An antibody Fv against an ASCH domain-containing protein

The binder covers a surface of this ASCH domain-containing protein made of strands, neighbouring loops and part of a helix, where hydrophobic side chains lie among charged ones. All structures and binding outcomes here are computed, not measured.

Target: MNNIEAFWQQYCDSEGMENIRYKEAFQFGEKADWLAGLVEEGTKTATCSSFPLYEREGESLPEIGDYQIVLNSKDEPVAIIQSYSIEIYPFNEVPVDFALAEGEGTYEEWKEAHVAFFSKELSAQGLEFTEEMLTVCDRFKKVFPK

Starting design: VH: EVKLEESGGGLVQPGGSMKLSCAASGFTFRYFAMDWVRQSPEKGLEWVAEINIRLNSYAIHYAESVKGRFTVSRDDSKSSVYLQMNSLRAEDTGIYYCSGNRLKYWGQGTLVTVSA VL: QVVLTQSPGIMSASPGEKVTITCSASSSVLVIYWFQQKPGTSPKLWIYSADLLASGVPARFRGSGSGTSYSLTISRMEAEDAATYYCQQYEGRVYTFGGGTKLEIK

Predicted starting complex, target first:
Amino acid sequence: MNNIEAFWQQYCDSEGMENIRYKEAFQFGEKADWLAGLVEEGTKTATCSSFPLYEREGESLPEIGDYQIVLNSKDEPVAIIQSYSIEIYPFNEVPVDFALAEGEGTYEEWKEAHVAFFSKELSAQGLEFTEEMLTVCDRFKKVFPK
Amino acid sequence: EVKLEESGGGLVQPGGSMKLSCAASGFTFRYFAMDWVRQSPEKGLEWVAEINIRLNSYAIHYAESVKGRFTVSRDDSKSSVYLQMNSLRAEDTGIYYCSGNRLKYWGQGTLVTVSA
Amino acid sequence: QVVLTQSPGIMSASPGEKVTITCSASSSVLVIYWFQQKPGTSPKLWIYSADLLASGVPARFRGSGSGTSYSLTISRMEAEDAATYYCQQYEGRVYTFGGGTKLEIK
Repeated sequence: MNNIEAFWQQYCDSEGMENIRYKEAFQFGEKADWLAGLVEEGTKTATCSSFPLYEREGESLPEIGDYQIVLNSKDEPVAIIQSYSIEIYPFNEVPVDFALAEGEGTYEEWKEAHVAFFSKELSAQGLEFTEEMLTVCDRFKKVFPK
Repeated sequence: EVKLEESGGGLVQPGGSMKLSCAASGFTFRYFAMDWVRQSPEKGLEWVAEINIRLNSYAIHYAESVKGRFTVSRDDSKSSVYLQMNSLRAEDTGIYYCSGNRLKYWGQGTLVTVSA
Repeated sequence: QVVLTQSPGIMSASPGEKVTITCSASSSVLVIYWFQQKPGTSPKLWIYSADLLASGVPARFRGSGSGTSYSLTISRMEAEDAATYYCQQYEGRVYTFGGGTKLEIK
């Protein structure tokens, strides 16, 4: 049993959960250690991802109630999160309170960082970022460690 | 502007069938899960069914009260979602709303009356 | 399977009064949403994630609560706040609504 599966099993045992699976274990796309730390301390309670890349990769969107495991840059698990809101917005229509819930600073700082991040991410895939790019806006609670 | 427009409601006898339609505009329909929610004076708001997007395998879920009698479907090329209602009962009477983006977008509703 | 019980079913408030509407869940829920509905219109998402106001919702509204006990509060009632309010939750791919609270202006 690898570290990620052991971490998941520890949570399941603590909750008396059986036959329940997590959707994904992942690193944040940039500044993985910092953002994982923000989740661990409860400052980051939301994440925004590009819809076009879900479509390109053929990945299913997250659903309310899904569990995911946040990894640090060494692929070590630091937190289990559970999604409670999944909404689709054009980037220029992402609510300010959502942007602030990402815990990454002011709205202006969040916007500048995400324009840069999405521009780089989409360009690497031969796609163009626009302010109308659809985003998957995921609000979550850290459920483990407590 | 997001717009959802339901149609197909009307009067039907118990045991009958009816198909509701919902036409969407003002957003890219194929990217949004769609729901049917109904409302009656006796029960208030009651979720009925959801159909997910292609990326989520068009997964379908029903309220227990309608399972086996109702079928939800979508046609992404027509930006439309449908609700086929069979074996209708008096308790199915209500206003049926089409809703999208996890109950954020709502249409105006269409009245379904199941009465002898 | 979660049952949401709203209280009161109907209430009246004078302009300027503080209003509190409660929503009780039969078991702990992940989050509660609130919808506002006026006669002849469809519901509108009003408060999401227990305490976040939807776009355009006046600052006099507040949501609070956790676990099985949630509330919607209006700090100072205004005539335009007269409506029916529904709480709602999502679990196991199923949405459930409370029975509604009809708020009337005196």

Binder residues and mutations are marked HC (heavy chain) or LC (light chain), and unmarked residues belong to the target. Numbering is sequential along each chain. Each candidate is made from the best design so far, initially the starting design, and compared with it.

Do HC F32A, HC K104D and LC R93K together help, hurt or leave binding unchanged?

Result: They are predicted to hurt. HC Ala32 loses the phenylalanine's contact with Ile88. HC Asp104 gives up Tyr89 and sits near Glu87, where like charges probably repel. LC Lys93 forms a salt bridge with Glu63 instead of Asp66. The loss cannot be assigned to one mutation.

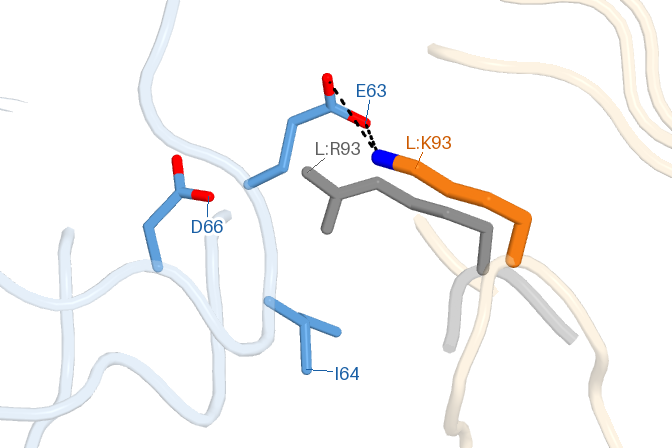
LC R93K near Glu63, Ile64 and Asp66, with the old side chain gray, the new one orange and target residues blue. Each close-up shows one of several predicted models, with close polar atoms joined by dashes; the text counts only contacts that most of the models share.

Can the candidate with HC N56L, LC L52I and LC R93K out-bind the best design so far?

Result: No, it is predicted to fall far short. No reliable complex emerges, so its contacts are unknown. In CDR-H2, HC Asn56 hydrogen-bonds to Glu63 and the Leu61 backbone. A leucine side chain can do neither, a plausible but unisolated cause.

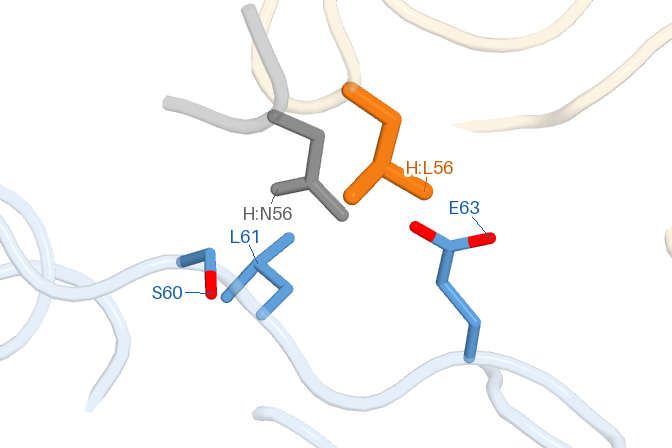
HC N56L near Ser60, Leu61 and Glu63.

What is the expected binding outcome of LC V94I?

Result: Probably unchanged binding. Neither valine nor isoleucine at this CDR-L3 position makes lasting contact with the target, so the extra carbon seems to have nothing to offer. The starting design stays.

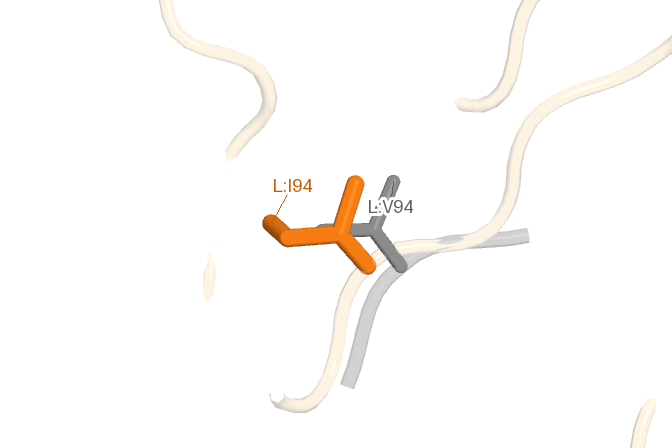
LC V94I, with no target residue close enough to draw.

True or false: with HC L55Y, the binder no longer binds as well as the best design so far.

Result: True, it is predicted to bind far less well. HC Leu55 in CDR-H2 nestles against Phe51, Tyr54, Glu55 and Gly58. With tyrosine, the model finds no dependable placement. The larger ring may not fit while the rest of the binder is unchanged.

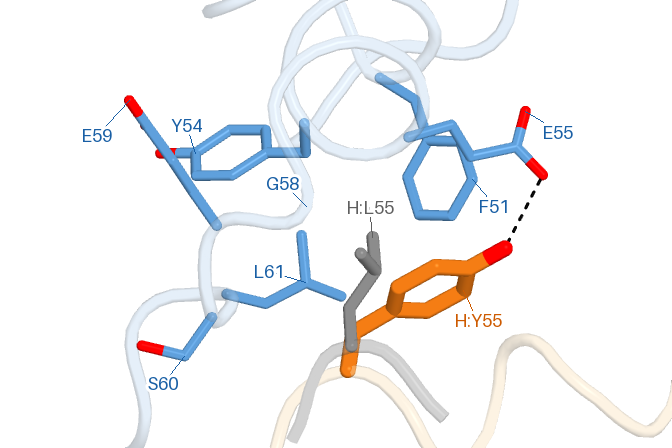
HC L55Y near Phe51, Tyr54, Glu55 and Gly58.

Is the candidate with HC L55Y, HC R102H and LC V31L an improvement for binding?

Result: Yes, a predicted improvement, and all three mutations are carried forward. The binder shifts on the target. HC Tyr55 lies against Phe51 and Leu61 and hydrogen-bonds to Glu55, which HC Arg30 and HC Tyr31 release. HC His102 trades the arginine's salt bridge with Glu63 for contact with Ile64. LC Leu31 keeps Tyr84 and also reaches Ile64, while HC Lys104 gains a salt bridge with Glu87. Since the tyrosine fares badly alone, its companions probably allow a position that accommodates it.

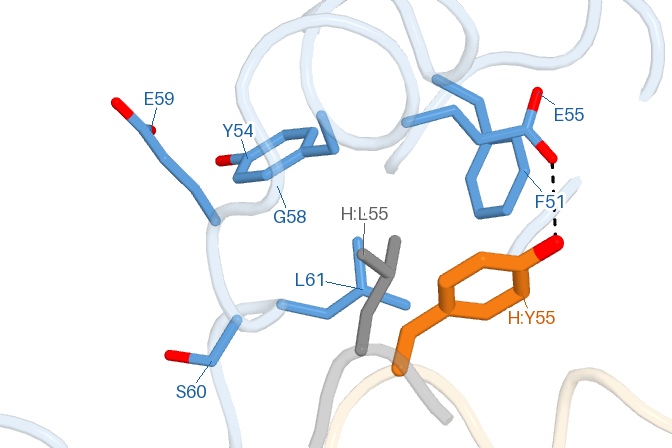
HC L55Y near Phe51, Glu55 and Leu61.

Does LC R93I cost us anything in binding?

Result: No cost; predicted binding holds. The CDR-L3 arginine's salt bridges with Glu63 and Asp66 vanish, and isoleucine makes no stable contact in their place. Those bridges apparently add little, perhaps because water competes for the charges. With no gain, the arginine stays.

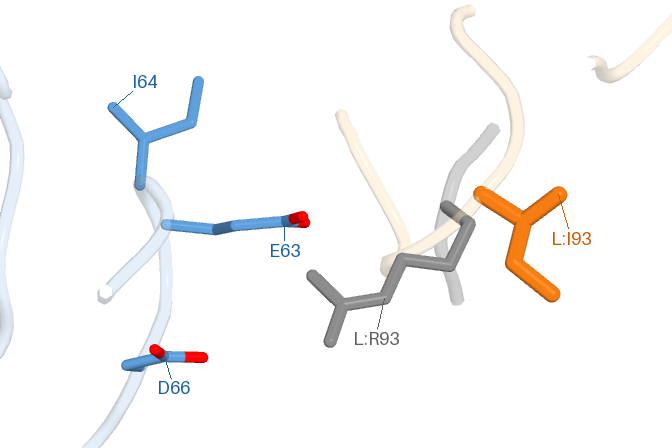
LC R93I near Glu63, Ile64 and Asp66.

How does LC S49D rate: helpful, harmful or neutral?

Result: Very harmful, by prediction. LC Ser49 in CDR-L2 touches Tyr84, and its backbone hydrogen-bonds to Lys141. Aspartate exchanges both interactions for a salt bridge with Lys141. That lysine already pairs with LC Asp51, so a second acid may bring more repulsion than benefit.

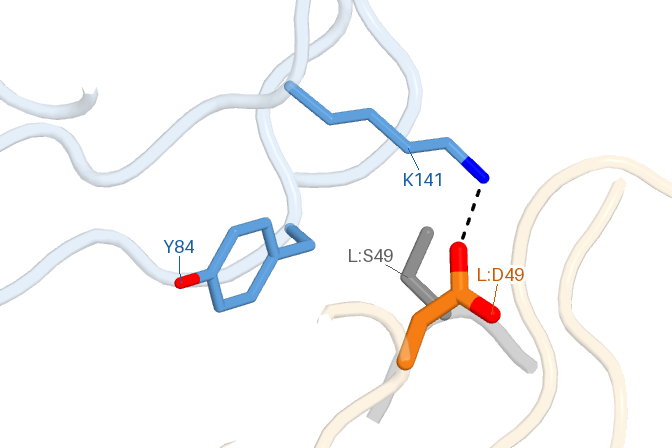
LC S49D near Tyr84 and Lys141.

Can HC Y31K, HC N56K and LC Y48L together out-bind the best design so far?

Result: No, the modelled binding falls far short. HC Lys31 keeps Ile88 and Leu134 but loses Phe51, and brings a charge to a hydrophobic patch that probably suits a ring better. HC Lys56 forms a salt bridge with Glu63 but drops the hydrogen bond to the Leu61 backbone. LC Leu48, in the framework, still touches Tyr84. Their separate effects are unknown.

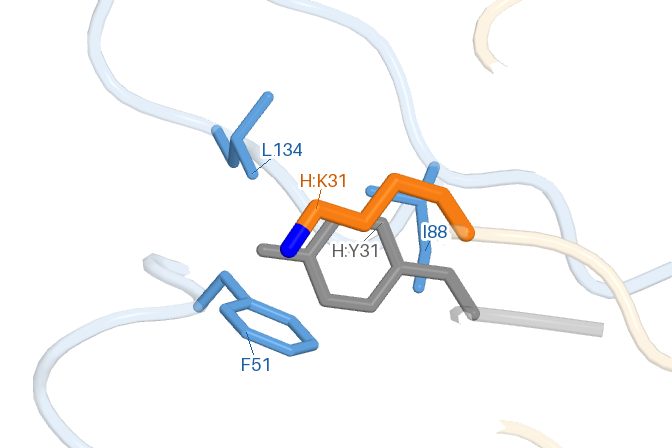
HC Y31K near Phe51, Ile88 and Leu134.

What is the expected binding outcome of HC Y55D, LC Y33T and LC Y95W?

Result: Probably diminished binding. HC Asp55 loses the hydrogen bond to Glu55 and sets a charge against hydrophobic Phe51 and Leu134. LC Thr33 no longer bonds to the Tyr84 backbone, probably being too short. LC Trp95 loses the tyrosine's faint contact with Ile64. Any of these could contribute.

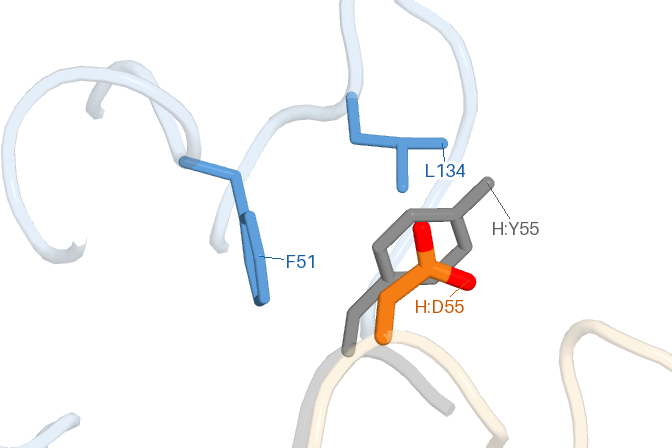
HC Y55D near Phe51 and Leu134, with the old binder laid onto the new pose.

True or false: with HC N101Q, LC Y33P and LC D51P, the binder no longer binds as well.

Result: True, predicted binding is far weaker, with no trustworthy complex. The mutations remove LC Tyr33's hydrogen bond to the Tyr84 backbone and LC Asp51's salt bridge with Lys141, and lengthen HC Asn101, which only grazes Ile86 and Glu87. The prolines may also distort the light chain.

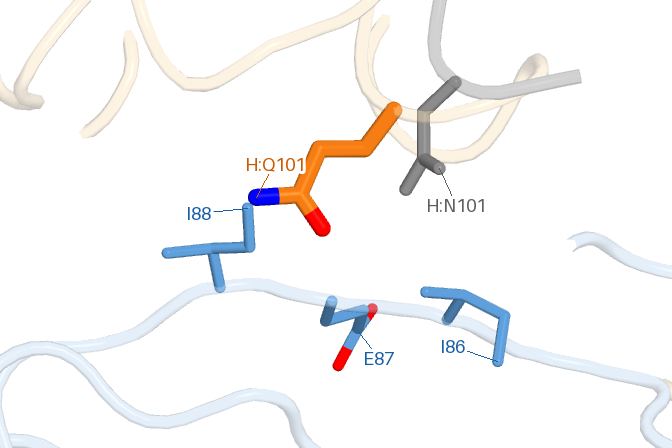
HC N101Q near Ile86, Glu87 and Ile88.

Is HC N101K an improvement for binding?

Result: No, it is a large predicted step backward. Although lysine might seem a good partner for Glu87, the model cannot place the binder reliably. The asparagine's marginal contacts do not explain this. CDR-H3 may lack room for a long side chain here.

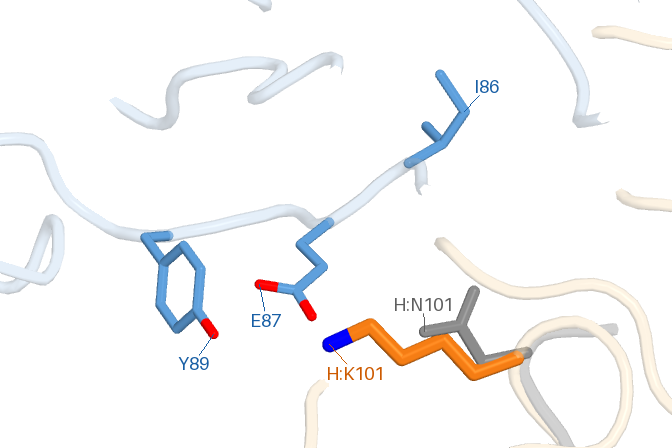
HC N101K near Ile86, Glu87 and Tyr89.

Does HC Y55R cost us anything in binding?

Result: Yes, some predicted binding is lost. Arginine keeps contact with Phe51, Glu55 and Leu61 and adds hydrogen bonds to the backbones of Tyr54 and Glu59, but loses the one to Glu55. In this arrangement, a neutral ring seems to suit the site better than a flexible, charged chain.

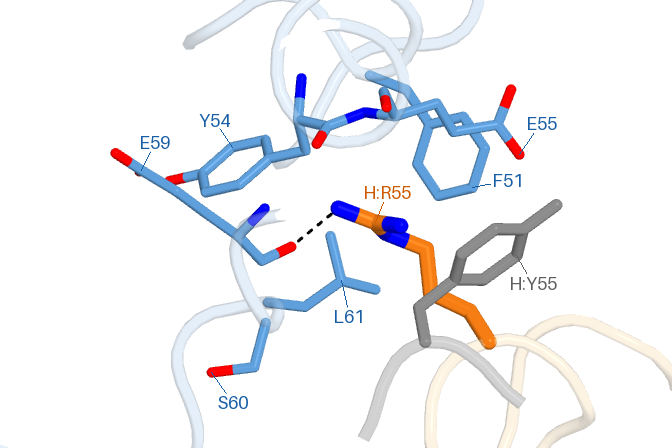
HC Y55R near Phe51, Tyr54, Glu55, Glu59 and Leu61.

Do LC L31F, LC Y33H and LC R93K together help, hurt or leave binding unchanged?

Result: They are predicted to hurt badly. LC Phe31 still touches Ile64 and Tyr84, but the binder shifts. LC His33 loses the bond to the Tyr84 backbone, and LC Lys93 pairs only with Glu63. Since the arginine's bridges appear dispensable, the two CDR-L1 mutations are the likelier causes.

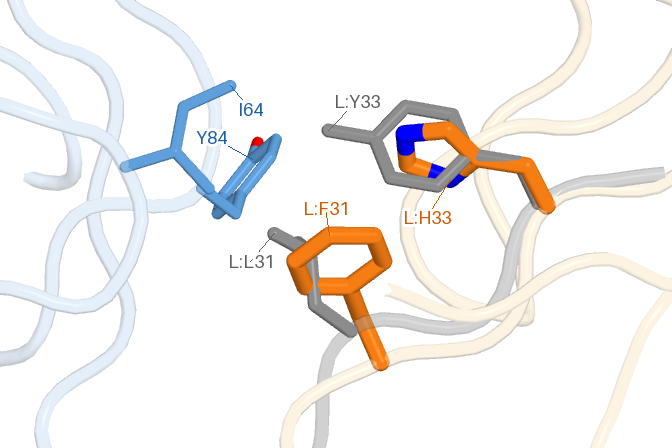
LC L31F and LC Y33H near Ile64 and Tyr84, with the old binder laid onto the new pose.

Can the candidate with LC L31Y, LC Y48H and LC R93G out-bind the best design so far?

Result: No, it is expected to fall far short, and its placement is uncertain. LC Leu31 and LC Tyr48 both rest against Tyr84, so that contact is disturbed twice, while glycine may loosen CDR-L3. A ring at LC position 31 may be too bulky, though neither ring is tested alone.

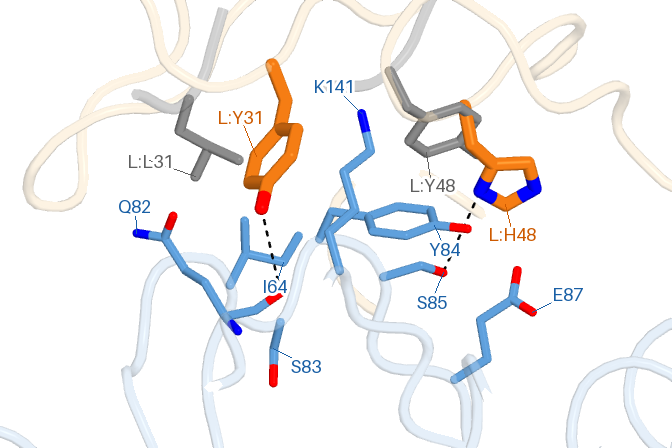
LC L31Y and LC Y48H near Ile64, Tyr84 and Lys141.

What is the expected binding outcome of LC S49I?

Result: Probably diminished binding. Isoleucine touches Tyr84 and Lys141 but, like aspartate, loses the backbone hydrogen bond to Lys141. Serine's small size may be what lets the loop approach closely enough.

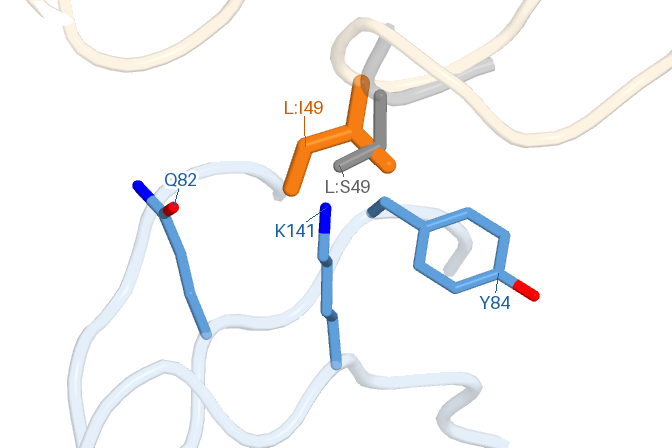
LC S49I near Gln82, Tyr84 and Lys141.

True or false: with LC L52I, the binder no longer binds as well.

Result: False; it is predicted to bind better, and the mutation is kept. Both side chains at this CDR-L2 position lie against Tyr84. LC Leu31 gains contact with Gln82, but it also does so in weaker candidates, so the contacts do not explain the gain. Isoleucine's branching may fit the ring more snugly.

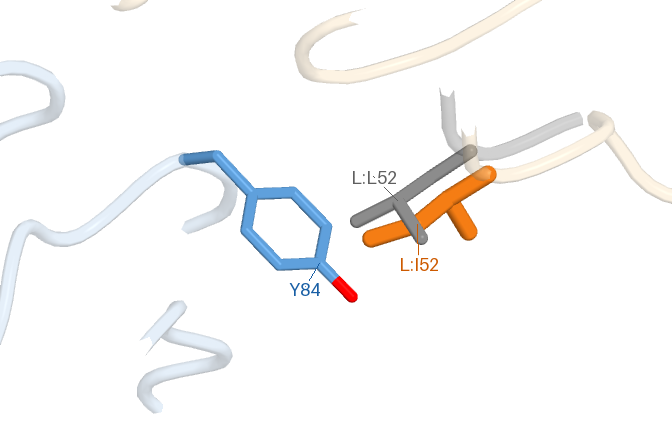
LC L52I near Tyr84.

Is HC T28H an improvement for binding?

Result: Yes, a predicted improvement, and it is kept. The CDR-H1 threonine has no lasting target contact, whereas histidine rests on Pro90 and hydrogen-bonds to Glu93. Its longer, polar ring probably extends the interface, even as LC Arg93 loses its bridge to Asp66.

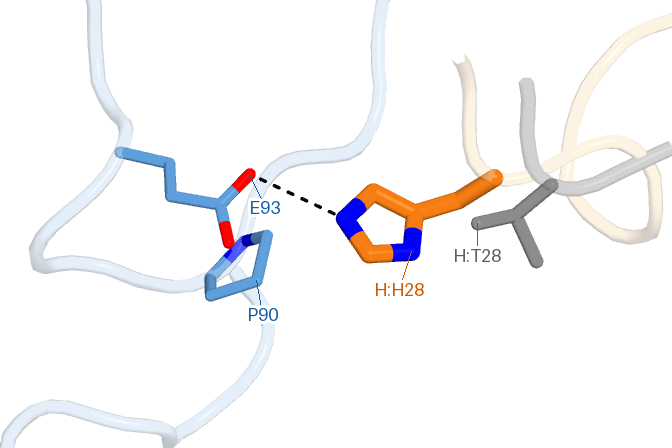
HC T28H near Pro90 and Glu93.

This last candidate is the best overall, carrying HC T28H, HC L55Y, HC R102H, LC V31L and LC L52I. Its interface is modelled with confidence, and it is predicted to bind far better than the starting design.

Final design: VH: EVKLEESGGGLVQPGGSMKLSCAASGFHFRYFAMDWVRQSPEKGLEWVAEINIRYNSYAIHYAESVKGRFTVSRDDSKSSVYLQMNSLRAEDTGIYYCSGNHLKYWGQGTLVTVSA VL: QVVLTQSPGIMSASPGEKVTITCSASSSVLLIYWFQQKPGTSPKLWIYSADILASGVPARFRGSGSGTSYSLTISRMEAEDAATYYCQQYEGRVYTFGGGTKLEIK

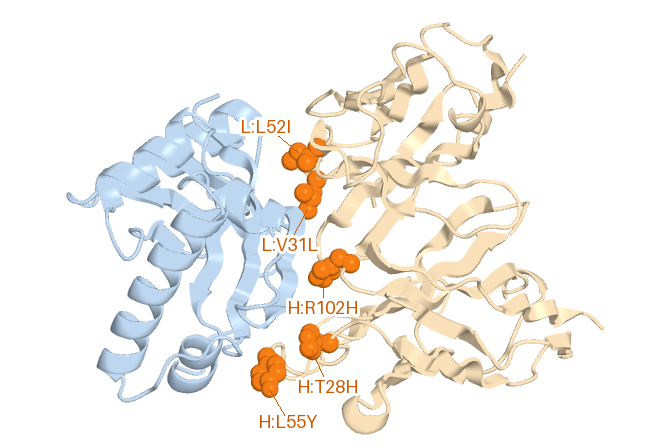
The whole final complex, with the target pale blue, the binder pale orange and side chains that differ from the start as orange spheres.

The predictions favor a binder that covers this target's hydrophobic patches and places hydrogen bonds beside them. On the light chain, Tyr84 is met by LC Tyr48, LC Ile52 and a small LC Ser49, with LC Tyr33 bonding to its backbone and LC Asp51 pairing with Lys141. Ile64 takes LC Leu31, LC Tyr90 and HC His102. On the heavy chain, Phe51 and Glu55 favor HC Tyr55, but only in the company of HC R102H and LC V31L. Ile88 and Leu134 take the ring of HC Tyr31, Pro90 and Glu93 favor HC His28, and Glu87 is met by HC Asn101 and HC Lys104.

The predictions disfavor aspartate or isoleucine at LC 49, lysine at HC 101 and arginine at HC 55. Less certainly, since these mutations come in groups, they argue against replacing LC Tyr33 or HC Asn56, rings at LC 31 and an acid facing Glu87. LC 93 and LC 94 appear more tolerant, and a new salt bridge is no guarantee of better predicted binding.